# Swapping side chains in an antibody against a DUF1330 protein

The target was a DUF1330 domain-containing protein from Actinomycetes, possibly a single domain of a longer chain. Its binding site ran from a strand through a short loop and along a helix.

Target sequence: MKAYAVAFVRKCELNTEIVEYLQRIDATMDPFEGRFVAHGGGAENVEGEAAMDVIVIEFPSREQLRGWWNSPEYQQIKPLRTNNMDADILFVDGVPAGYRGADSLKH

The starting binder was an antibody Fv: VH: QVQLVQSGGEVKKPGASVKVSCKASGYISTDDLASWVRQAPGQGLEWMGWIQFSGGSTNYEQKFQGRVTMTTDTSTGTAYMELRSLTSDDTAVYYCARAFRFEIKGTILIIMNVWGQGTTVTVSS VL: DIQLTQSPDSLAVSLGERATINCKSSQSLLDSDNNMNLLAWYQQKPGQPPKLLIYWASKRESGVPDRFSGSGSGTDFTLTISSLQAEDVAVYYCQQTYSDTFTFGGGTKVDIK

The predicted pose of the binder on its target:
């Protein structure tokens, strides 16, 4: 079952550290089969408290997602992001194929 | 962090050549440049040229065209600058600098954000 | 060929006072696609290599104190030290990266009065 790292970005301004992070992040994700699903496409705030942007990275499993997050390669570049980005980050599991909203009522 | 370590100072006679090395440690992208800048005693900074660390291209300041050769060793992350036909006017501290080079919205942006410690070259008879 | 002219050549400022350094470019350094001015400021203390302070005319490099700020657009740029400290005694250089040839200004020496 797929898993997602979701960032709710409140503030991030372009600088040399953010550029370096963006140049290096793919190589940290590749061994864990991570891929961007949403990145920089603009968030429209339609209800509730605003986020500046939402970033979504998909992994094949929660185990792969945590493997990436805890990897020495990601941890080495993580400060380039954390020094320059104000965001909340969550991990969430996806749903099985064919899942429908009413299925949540059966549990 | 990126760090640049240059080769040691040299004393040369007029007409000789000098080759200065600049070894990068840390992250260097394939687009990044080694920029070479010299400073004669009591003078300002004089840009000499750049070479991509990947070894793909060079650009020399017109004053040095024909006298300077810049090369790289991509396996070690080392840039080299060779200056030929030295005169006493070439006495200076020679710096390498990493120019962080990247593209945003079709525009090439360049930031020289890391400097080597400098290499003193003295040309005297 | 882009030429950068710095003024003044030297400047003496009392501790805690404001220092202002100007840089004029022979042509515009504005990249209109990104709305960025491709000008940098460097500090060089005696016996040391240059150190990047400001890039894109106004963006402070990591680790540079808040008292350093850059402003200006097009052809006219300013480096300001809001409250001069003893360790700010140095020569300051502007530099353009708008063209493939990375031209420096002539430098401005800043001393304590």
């Amino acid at each position: 079952m797929k898993a997602y790292a979701v960032a709710f970005v409140r503030k991030c301004e372009l600088n040399t550290e953010i550029v370096e992070y963006l140049q290096r992040i793919d190589a940290t994700m590749d061994p864990f089969e991570g891929r961007f699903v949403a990145h920089g496409g603009g968030a429209e705030n339609v209800e509730g408290e605003a986020a500046m942007d939402v970033i979504v990275i998909e992994f094949p499993s929660r185990e792969q997602l945590r493997g990436w997050w805890n990897s020495p390669e990601y941890q080495q570049i993580k400060p380039l992001r954390t020094n320059n980005m104000d965001a909340d980050i969550l991990f969430v599991d996806g749903v099985p194929a064919g899942y429908r909203g009413a299925d949540s009522l059966k549990h | 962090q990126v760090q640049l370590v240059q080769s040691g100072g040299e004393v040369k006679k007029p007409g000789a050549s000098v080759k200065v090395s600049c070894k990068a440690s840390g992250y260097i992208s394939t687009d990044d440049l080694a920029s070479w800048v010299r400073q004669a005693p009591g003078q300002g900074l004089e840009w000499m040229g750049w070479i991509q660390f990947s070894g793909g291209s060079t650009n020399y300041e017109q004053k040095f065209q024909g006298r300077v050769t810049m090369t790289t060793d991509t396996s070690t992350g080392t840039a080299y600058m060779e200056l030929r036909s030295l005169t006493s006017d070439d006495t200076a501290v020679y710096y390498c600098a990493r120019a962080f080079r990247f593209e945003i919205k079709g525009t090439i942006l360049i930031i020289m954000n890391v400097w080597g410690q400098g290499t003193t070259v003295t040309v005297s008879s | 060929d882009i030429q950068l002219t710095q003024s003044p050549d030297s400047l003496a400022v009392s501790l805690g006072e404001r220092a202002t350094i100007n840089c004029k470019s022979s042509q515009s350094l504005l990249d209109s696609d990104n709305n960025m001015n491709l000008l940098a400021w460097y500090q060089q203390k005696p016996g040391q290599p240059p150190k990047l302070l400001i890039y894109w005319a106004s963006k402070r490099e990591s680790g540079v104190p808040d008292r350093f700020s850059g402003s200006g657009s097009g052809t006219d740029f300013t480096l300001t030290i809001s409250s001069l400290q003893a360790e700010d005694v140095a020569v300051y250089y502007c530099q353009q990266t708008y063209s493939d040839t990375f031209t420096f200004g002539g430098g401005t020496k800043v001393d304590i009065k």

Numbering runs sequentially along each chain and follows no antibody scheme. Binder residues carry a VH or VL label, and unlabeled residues belong to the target. All structures and outcomes here were computed, not measured.

The site comprised Glu13 on the strand, Leu14 and Asn15 in the loop, and Thr16, Glu17, Val19, Glu20, Gln23, Arg24 and Ala27 on the helix. Each variant was built from and compared with the best design so far, the incumbent.

## VH Phe100Tyr/Ile111Asn and VL Trp56Arg

In the starting design, VH Phe100 in CDR-H3 lay across Thr16, Val19, Glu20 and Gln23. VH Ile111 touched Thr16, and VL Trp56 in CDR-L2 covered Leu14. With all three swaps applied, predicted binding was sharply reduced.

The variant could not be placed reliably on the target. Each swap made a hydrophobic contact residue more polar, a plausible cause, though none could be blamed individually.

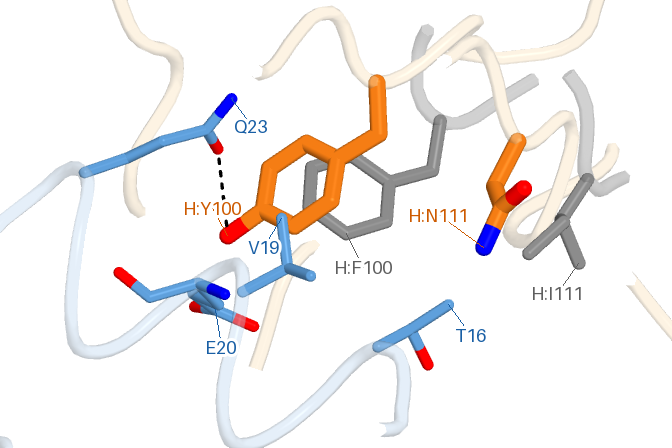
VH Phe100Tyr/Ile111Asn beside Thr16, Val19, Glu20 and Gln23, with old side chains in gray, new ones in orange and target residues in blue. Throughout, dashed lines are the polar contacts of just the one model drawn; the discussion ignores those that don't recur across predictions.

## VH Phe100Ser and VL Trp56Val/Lys59Ser

VH Phe100 rested on the helix and VL Trp56 on Leu14, while VL Lys59 formed a salt bridge with Glu13 and a hydrogen bond to the Leu14 backbone. Compared with the incumbent, this variant showed a large loss of predicted affinity.

No dependable binding geometry emerged. Removing two aromatic rings and a charge pair probably left too little to hold the site.

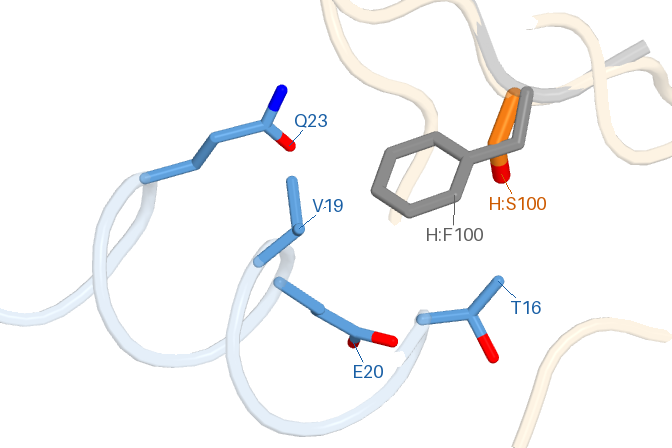
VH Phe100Ser overlaid on the earlier design's pose, near Thr16, Val19, Glu20 and Gln23.

## VL Tyr55Ile

VL Tyr55, a framework residue, sat against Asn15 and Thr16 and hydrogen-bonded to the Thr16 backbone. The computed outcome of swapping it for isoleucine was strongly negative for binding.

This change alone left the antibody's placement uncertain. Isoleucine is hydrophobic but has neither a flat ring nor a hydroxyl, suggesting that the position needed more than a greasy side chain.

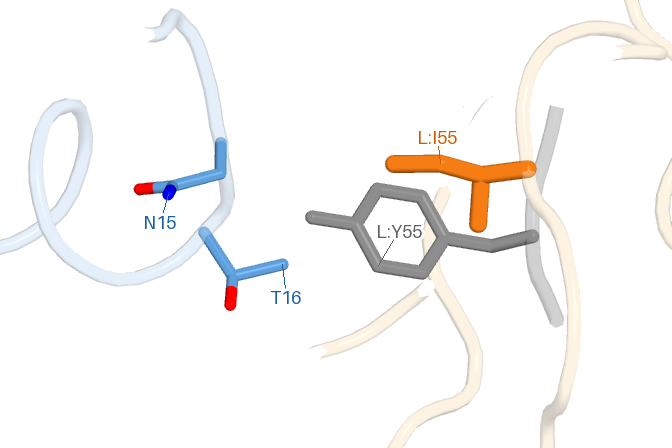
VL Tyr55Ile beside Asn15 and Thr16.

## VH Ser29Phe/Asp32Asn/Gly56Ala

In CDR-H1, VH Ser29 only grazed Gln23, and VH Asp32 had no lasting target contact. Neither did VH Gly56 in CDR-H2. With these swaps, modelled binding was enhanced, and the variant became the incumbent.

VH Phe29 now pressed against Gln23 and VH Asn32 hydrogen-bonded to it, while VH Ala56 stayed off the target. VH Tyr27 lost its Glu20 contact but bonded to the Gln23 backbone, and VL Glu61 met Thr16. Surrounding the glutamine with a ring and a matching amide probably helped, although the swaps were not tested separately.

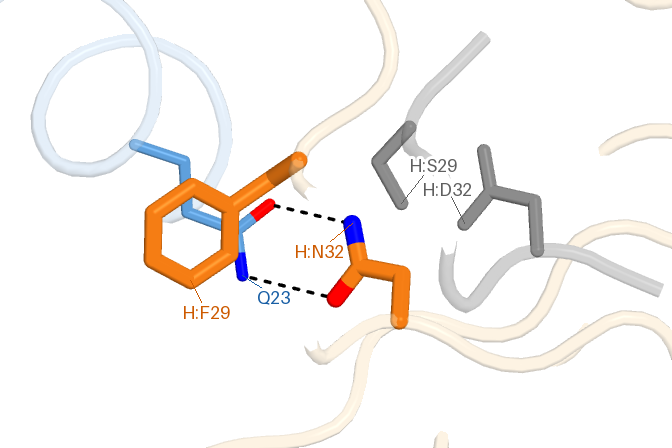
VH Ser29Phe/Asp32Asn beside Gln23.

## VH Tyr27Asn/Arg101Lys/Asn113Asp

VH Tyr27 bonded to the Gln23 backbone and leaned on Arg24. In CDR-H3, VH Arg101 brushed Gln23 and VH Asn113 brushed Thr16. Relative to the new incumbent, the variant showed a steep drop in predicted affinity.

Its modelled complex was too uncertain to interpret. Losing the tyrosine was the likeliest cause, since it had the firmest contacts, but the other swaps may have contributed.

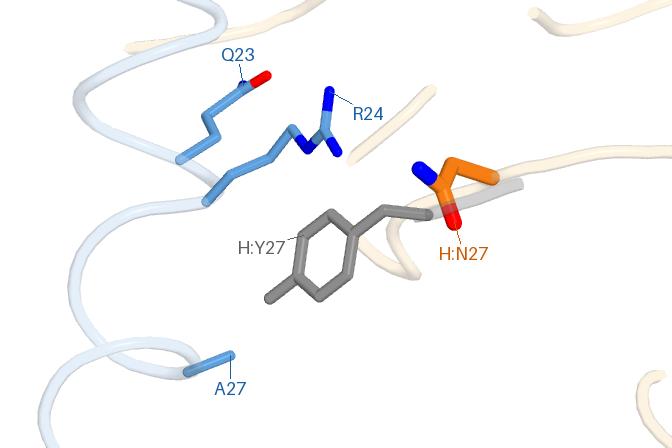
VH Tyr27Asn beside Gln23, Arg24 and Ala27.

## VL Asp100Glu

VL Asp100 in CDR-L3 made no persistent contact with the target. The computed effect of glutamate here was essentially flat, and the incumbent stayed.

The longer side chain did not engage the target either, so keeping the same charge presumably changed little.

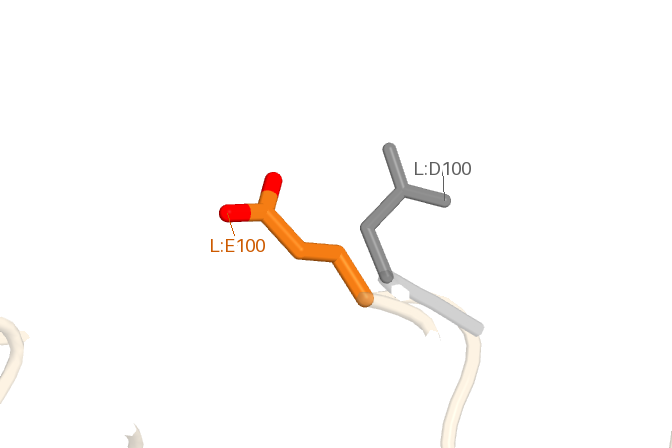
VL Asp100Glu, with no target residue close enough to draw.

## VL Ser62Val

VL Ser62 in CDR-L2 made only glancing contact with Glu17. With valine in its place, binding was predicted to improve, and the swap was carried forward.

VL Val62 settled against Glu17, and elsewhere the VH Arg101 backbone gained a hydrogen bond to Gln23. Glutamate has nonpolar carbons beneath its charged tip, which may explain why a small hydrophobic neighbor suited it.

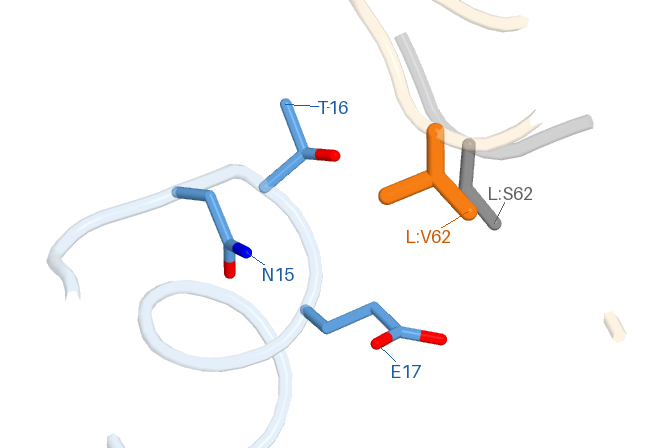
VL Ser62Val beside Asn15, Thr16 and Glu17.

## VL Tyr55Lys/Lys59Arg/Glu61Asp

VL Tyr55 and VL Glu61 both touched and hydrogen-bonded to Thr16, while VL Lys59 paired with Glu13. Against the incumbent, the binder carrying these swaps showed a large loss of computed affinity.

It had no convincing position on the target. Two swaps preserved charge, so suspicion fell on the tyrosine, whose replacement had already been costly, although altered reach at the other positions could also have mattered.

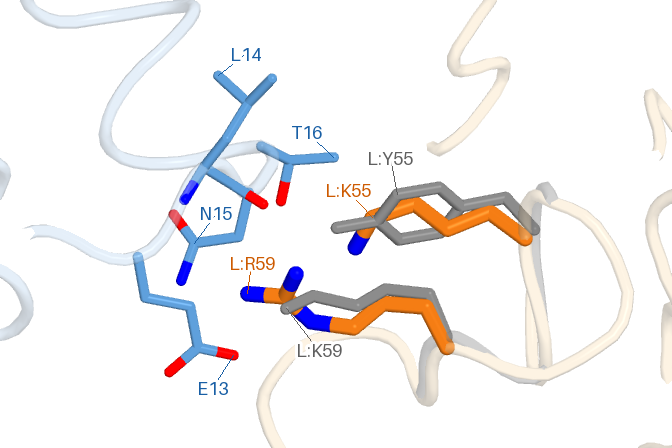
VL Tyr55Lys/Lys59Arg overlaid on the earlier design's pose, near Glu13, Leu14, Asn15 and Thr16.

## VH Phe29Ser/Asn32Asp and VL Val62Ser

VH Phe29 and VH Asn32 held Gln23, and VL Val62 lay against Glu17. Returning all three to their starting identities was computed to be strongly negative for binding.

Those contacts faded or vanished, as did the VH Arg101 backbone bond and some VL packing at Glu13 and Thr16. VH Tyr27 regained Glu20. Only VH Gly56Ala remained from the earlier gains, and it evidently could not sustain them alone.

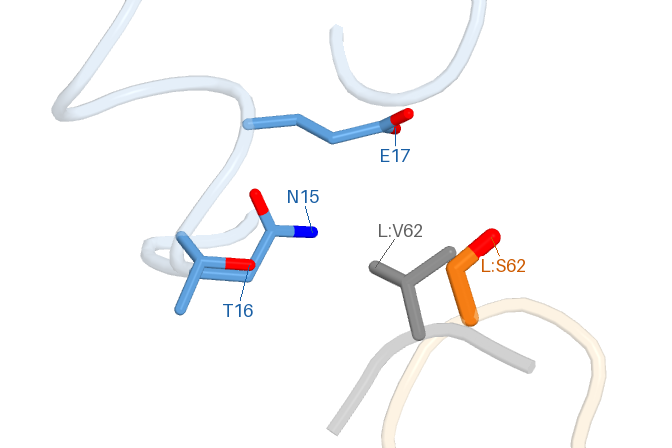
VL Val62Ser beside Asn15, Thr16 and Glu17.

## VH Phe100Leu/Ile104Arg and VL Met36Leu

VH Phe100 spanned Thr16, Val19, Glu20 and Gln23. VH Ile104 by now only skimmed Leu14, and VL Met36 in CDR-L1 had no regular target partner. With these swaps applied, predicted binding was enhanced, giving a new incumbent.

VH Leu100 kept just Thr16 and Val19, VH Arg104 lay against Leu14, and VL Leu36 remained out of contact. VH Arg98 gained a salt bridge with Glu20, and VH Tyr27 reached Ala27. The smaller leucine may have opened access to Glu20 while arginine's long stem covered Leu14, but the credit could not be divided.

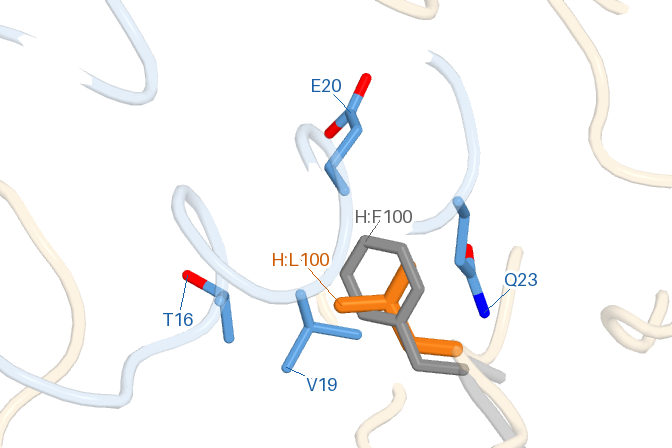
VH Phe100Leu beside Thr16, Val19, Glu20 and Gln23.

## VL Tyr55Arg

VL Tyr55 still rested on Thr16 and bonded to its backbone. Compared with the incumbent, the arginine variant showed a severe loss of predicted affinity.

No trustworthy complex resulted. Arginine can donate hydrogen bonds, but its flexible, charged chain apparently could not replace a rigid ring holding a hydroxyl in position.

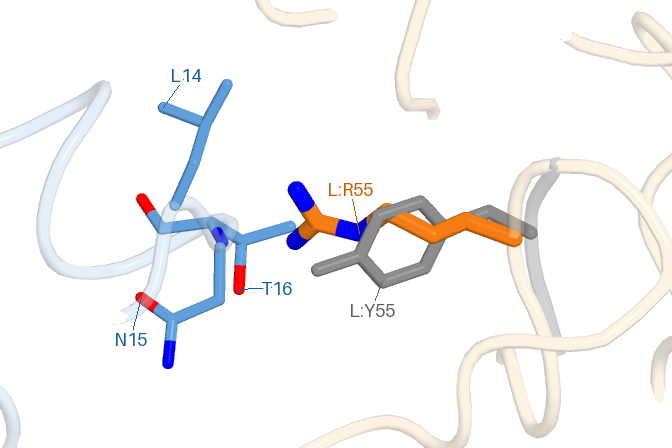
VL Tyr55Arg overlaid on the earlier design's pose, near Leu14, Asn15 and Thr16.

## VH Phe29Ile

VH Phe29 lay against Gln23. The computed outcome for isoleucine was about neutral, so phenylalanine was retained.

VH Ile29 touched both Gln23 and Arg24, suggesting that another bulky hydrophobe could serve here. The VH Tyr27 contact with Ala27 and the VH Arg98 salt bridge disappeared, so neither seemed indispensable.

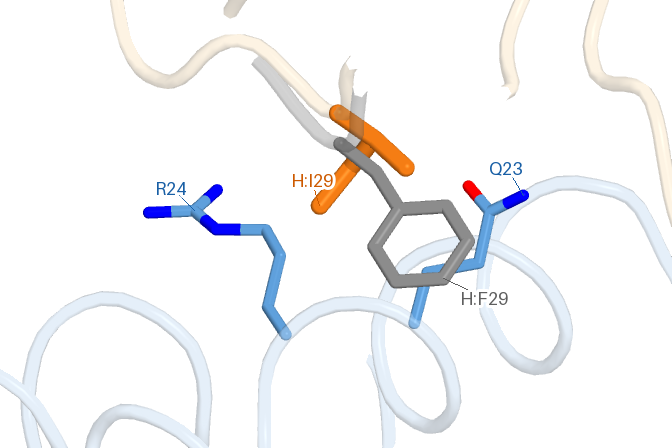
VH Phe29Ile beside Gln23 and Arg24.

## VH Phe29Ser/Gln52Arg/Leu100Phe

VH Phe29 contacted Gln23, VH Leu100 covered Thr16 and Val19, and VH Gln52 in CDR-H2 had no stable contact. With these swaps, modelled binding was reduced.

VH Ser29 still touched Gln23, VH Arg52 found no partner, and VH Phe100 extended to Glu20 again. The VH Arg98 salt bridge and the Ala27 contact were lost. A smaller surface against Gln23 and a ring crowding Glu20 could each have contributed.

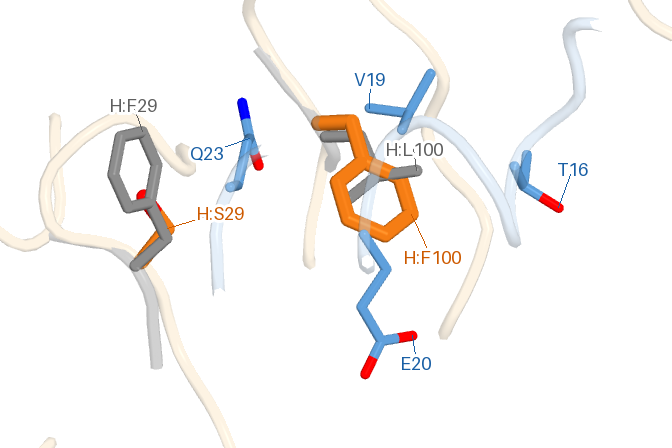
VH Phe29Ser/Leu100Phe beside Thr16, Val19, Glu20 and Gln23.

## VH Arg98Glu/Leu100Trp/Arg104His

Within CDR-H3, VH Arg98 paired with Glu20, VH Leu100 met Thr16 and Val19, and VH Arg104 touched Leu14. Next to the incumbent, this variant showed much lower predicted affinity.

VH Trp100 also reached Glu20 and VH His104 kept Leu14, but VH Glu98 had no lasting contact. Some interactions with Glu13, Gln23 and Ala27 went too. An acid near Glu20 may have been repelled, and tryptophan's bulk may have shifted the interface.

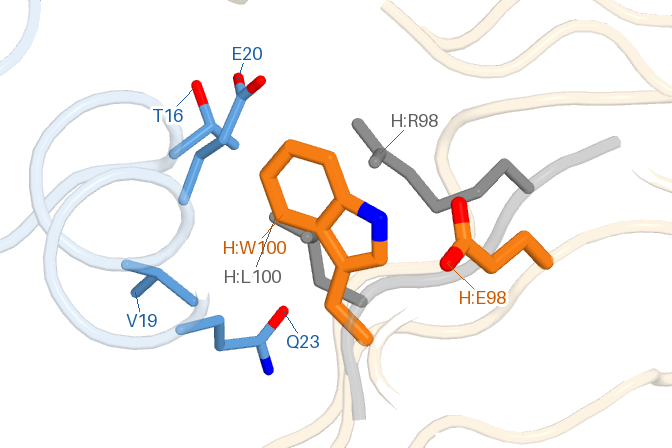
VH Arg98Glu/Leu100Trp beside Thr16, Val19, Glu20 and Gln23.

## VH Arg98Ser/Phe102Leu and VL Tyr55Phe

VH Arg98 bridged to Glu20, VH Phe102 sat on Val19, and VL Tyr55 bonded to the Thr16 backbone. The computed result of swapping all three was heavily negative for binding.

VH Leu102 kept Val19 and VL Phe55 lay against Asn15 and Thr16, but the salt bridge and hydrogen bond were gone, along with packing at Ala27 and Glu13. Because the bridge had been lost before without penalty, the missing hydroxyl was a reasonable suspect, though this variant did not isolate it.

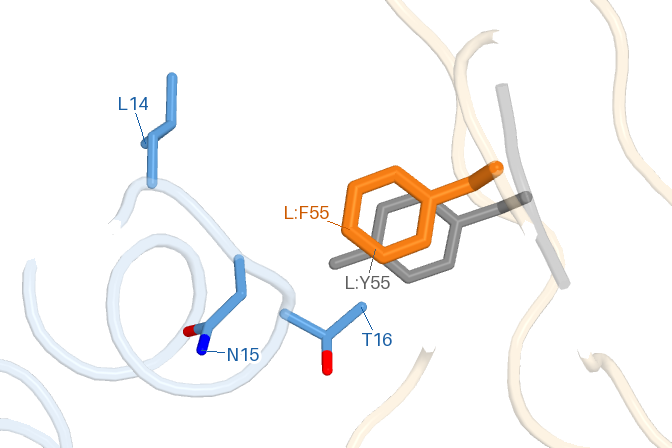
VL Tyr55Phe beside Leu14, Asn15 and Thr16.

## VH Phe29Lys/Leu100Val and VL Lys59Met

VH Phe29 touched Gln23, and VH Leu100 touched Thr16 and Val19. VL Lys59 paired with Glu13 and also contacted Asn15. With these swaps applied, expected binding was greatly reduced.

VH Lys29 stayed on Gln23, VH Val100 reached only Val19, and VL Met59 merely brushed Leu14. VH Tyr27 traded Ala27 for a bond to the Gln23 backbone, while the VH Asn32 hydrogen bond and VH Arg98 bridge disappeared. Lost charge pairing and thinner packing probably added up.

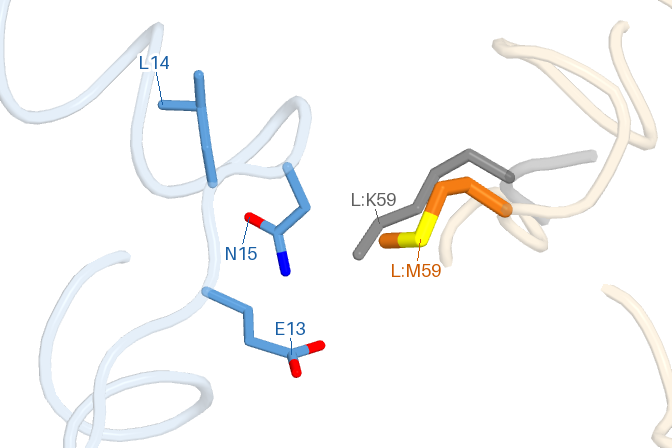
VL Lys59Met beside Glu13, Leu14 and Asn15.

## The final design

The best design carried VH Ser29Phe/Asp32Asn/Gly56Ala/Phe100Leu/Ile104Arg and VL Met36Leu/Ser62Val. It was predicted to bind far better than the start, with a confidently modelled interface.

Final sequence: VH: QVQLVQSGGEVKKPGASVKVSCKASGYIFTDNLASWVRQAPGQGLEWMGWIQFSGASTNYEQKFQGRVTMTTDTSTGTAYMELRSLTSDDTAVYYCARALRFERKGTILIIMNVWGQGTTVTVSS VL: DIQLTQSPDSLAVSLGERATINCKSSQSLLDSDNNLNLLAWYQQKPGQPPKLLIYWASKREVGVPDRFSGSGSGTDFTLTISSLQAEDVAVYYCQQTYSDTFTFGGGTKVDIK

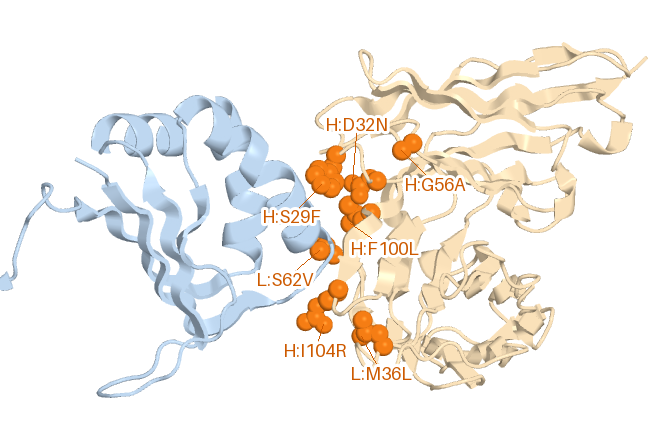
The whole final complex, with the target in pale blue, the binder in pale orange and side chains that differ from the start as orange spheres.

## What this target wants from a binder

Around the target's loop, the predictions favored tyrosine at VL 55, with its ring on Thr16 and a hydrogen bond to that residue's backbone. Every variant replacing it fared far worse, including two single swaps. Valine was preferred to serine at VL 62, beside Glu17. Less directly, they supported VL Lys59 opposite Glu13, VL Glu61 and VH Ile111 at Thr16, and VL Trp56 and VH Arg104 over Leu14.

Along the helix, they favored enclosing Gln23 with phenylalanine or isoleucine at VH 29 and asparagine at VH 32, with VH Tyr27 over Arg24. The best combination placed a medium-sized hydrophobe, leucine, at VH 100, with VH Phe102 on Val19 and VH Arg98 facing Glu20. Most of these preferences came from grouped swaps and remain tentative.

The predictions argued against replacing VL Tyr55, trading the interface's aromatic residues for small or polar ones, removing the positive charge opposite Glu13, or putting an acid and extra bulk beside Glu20.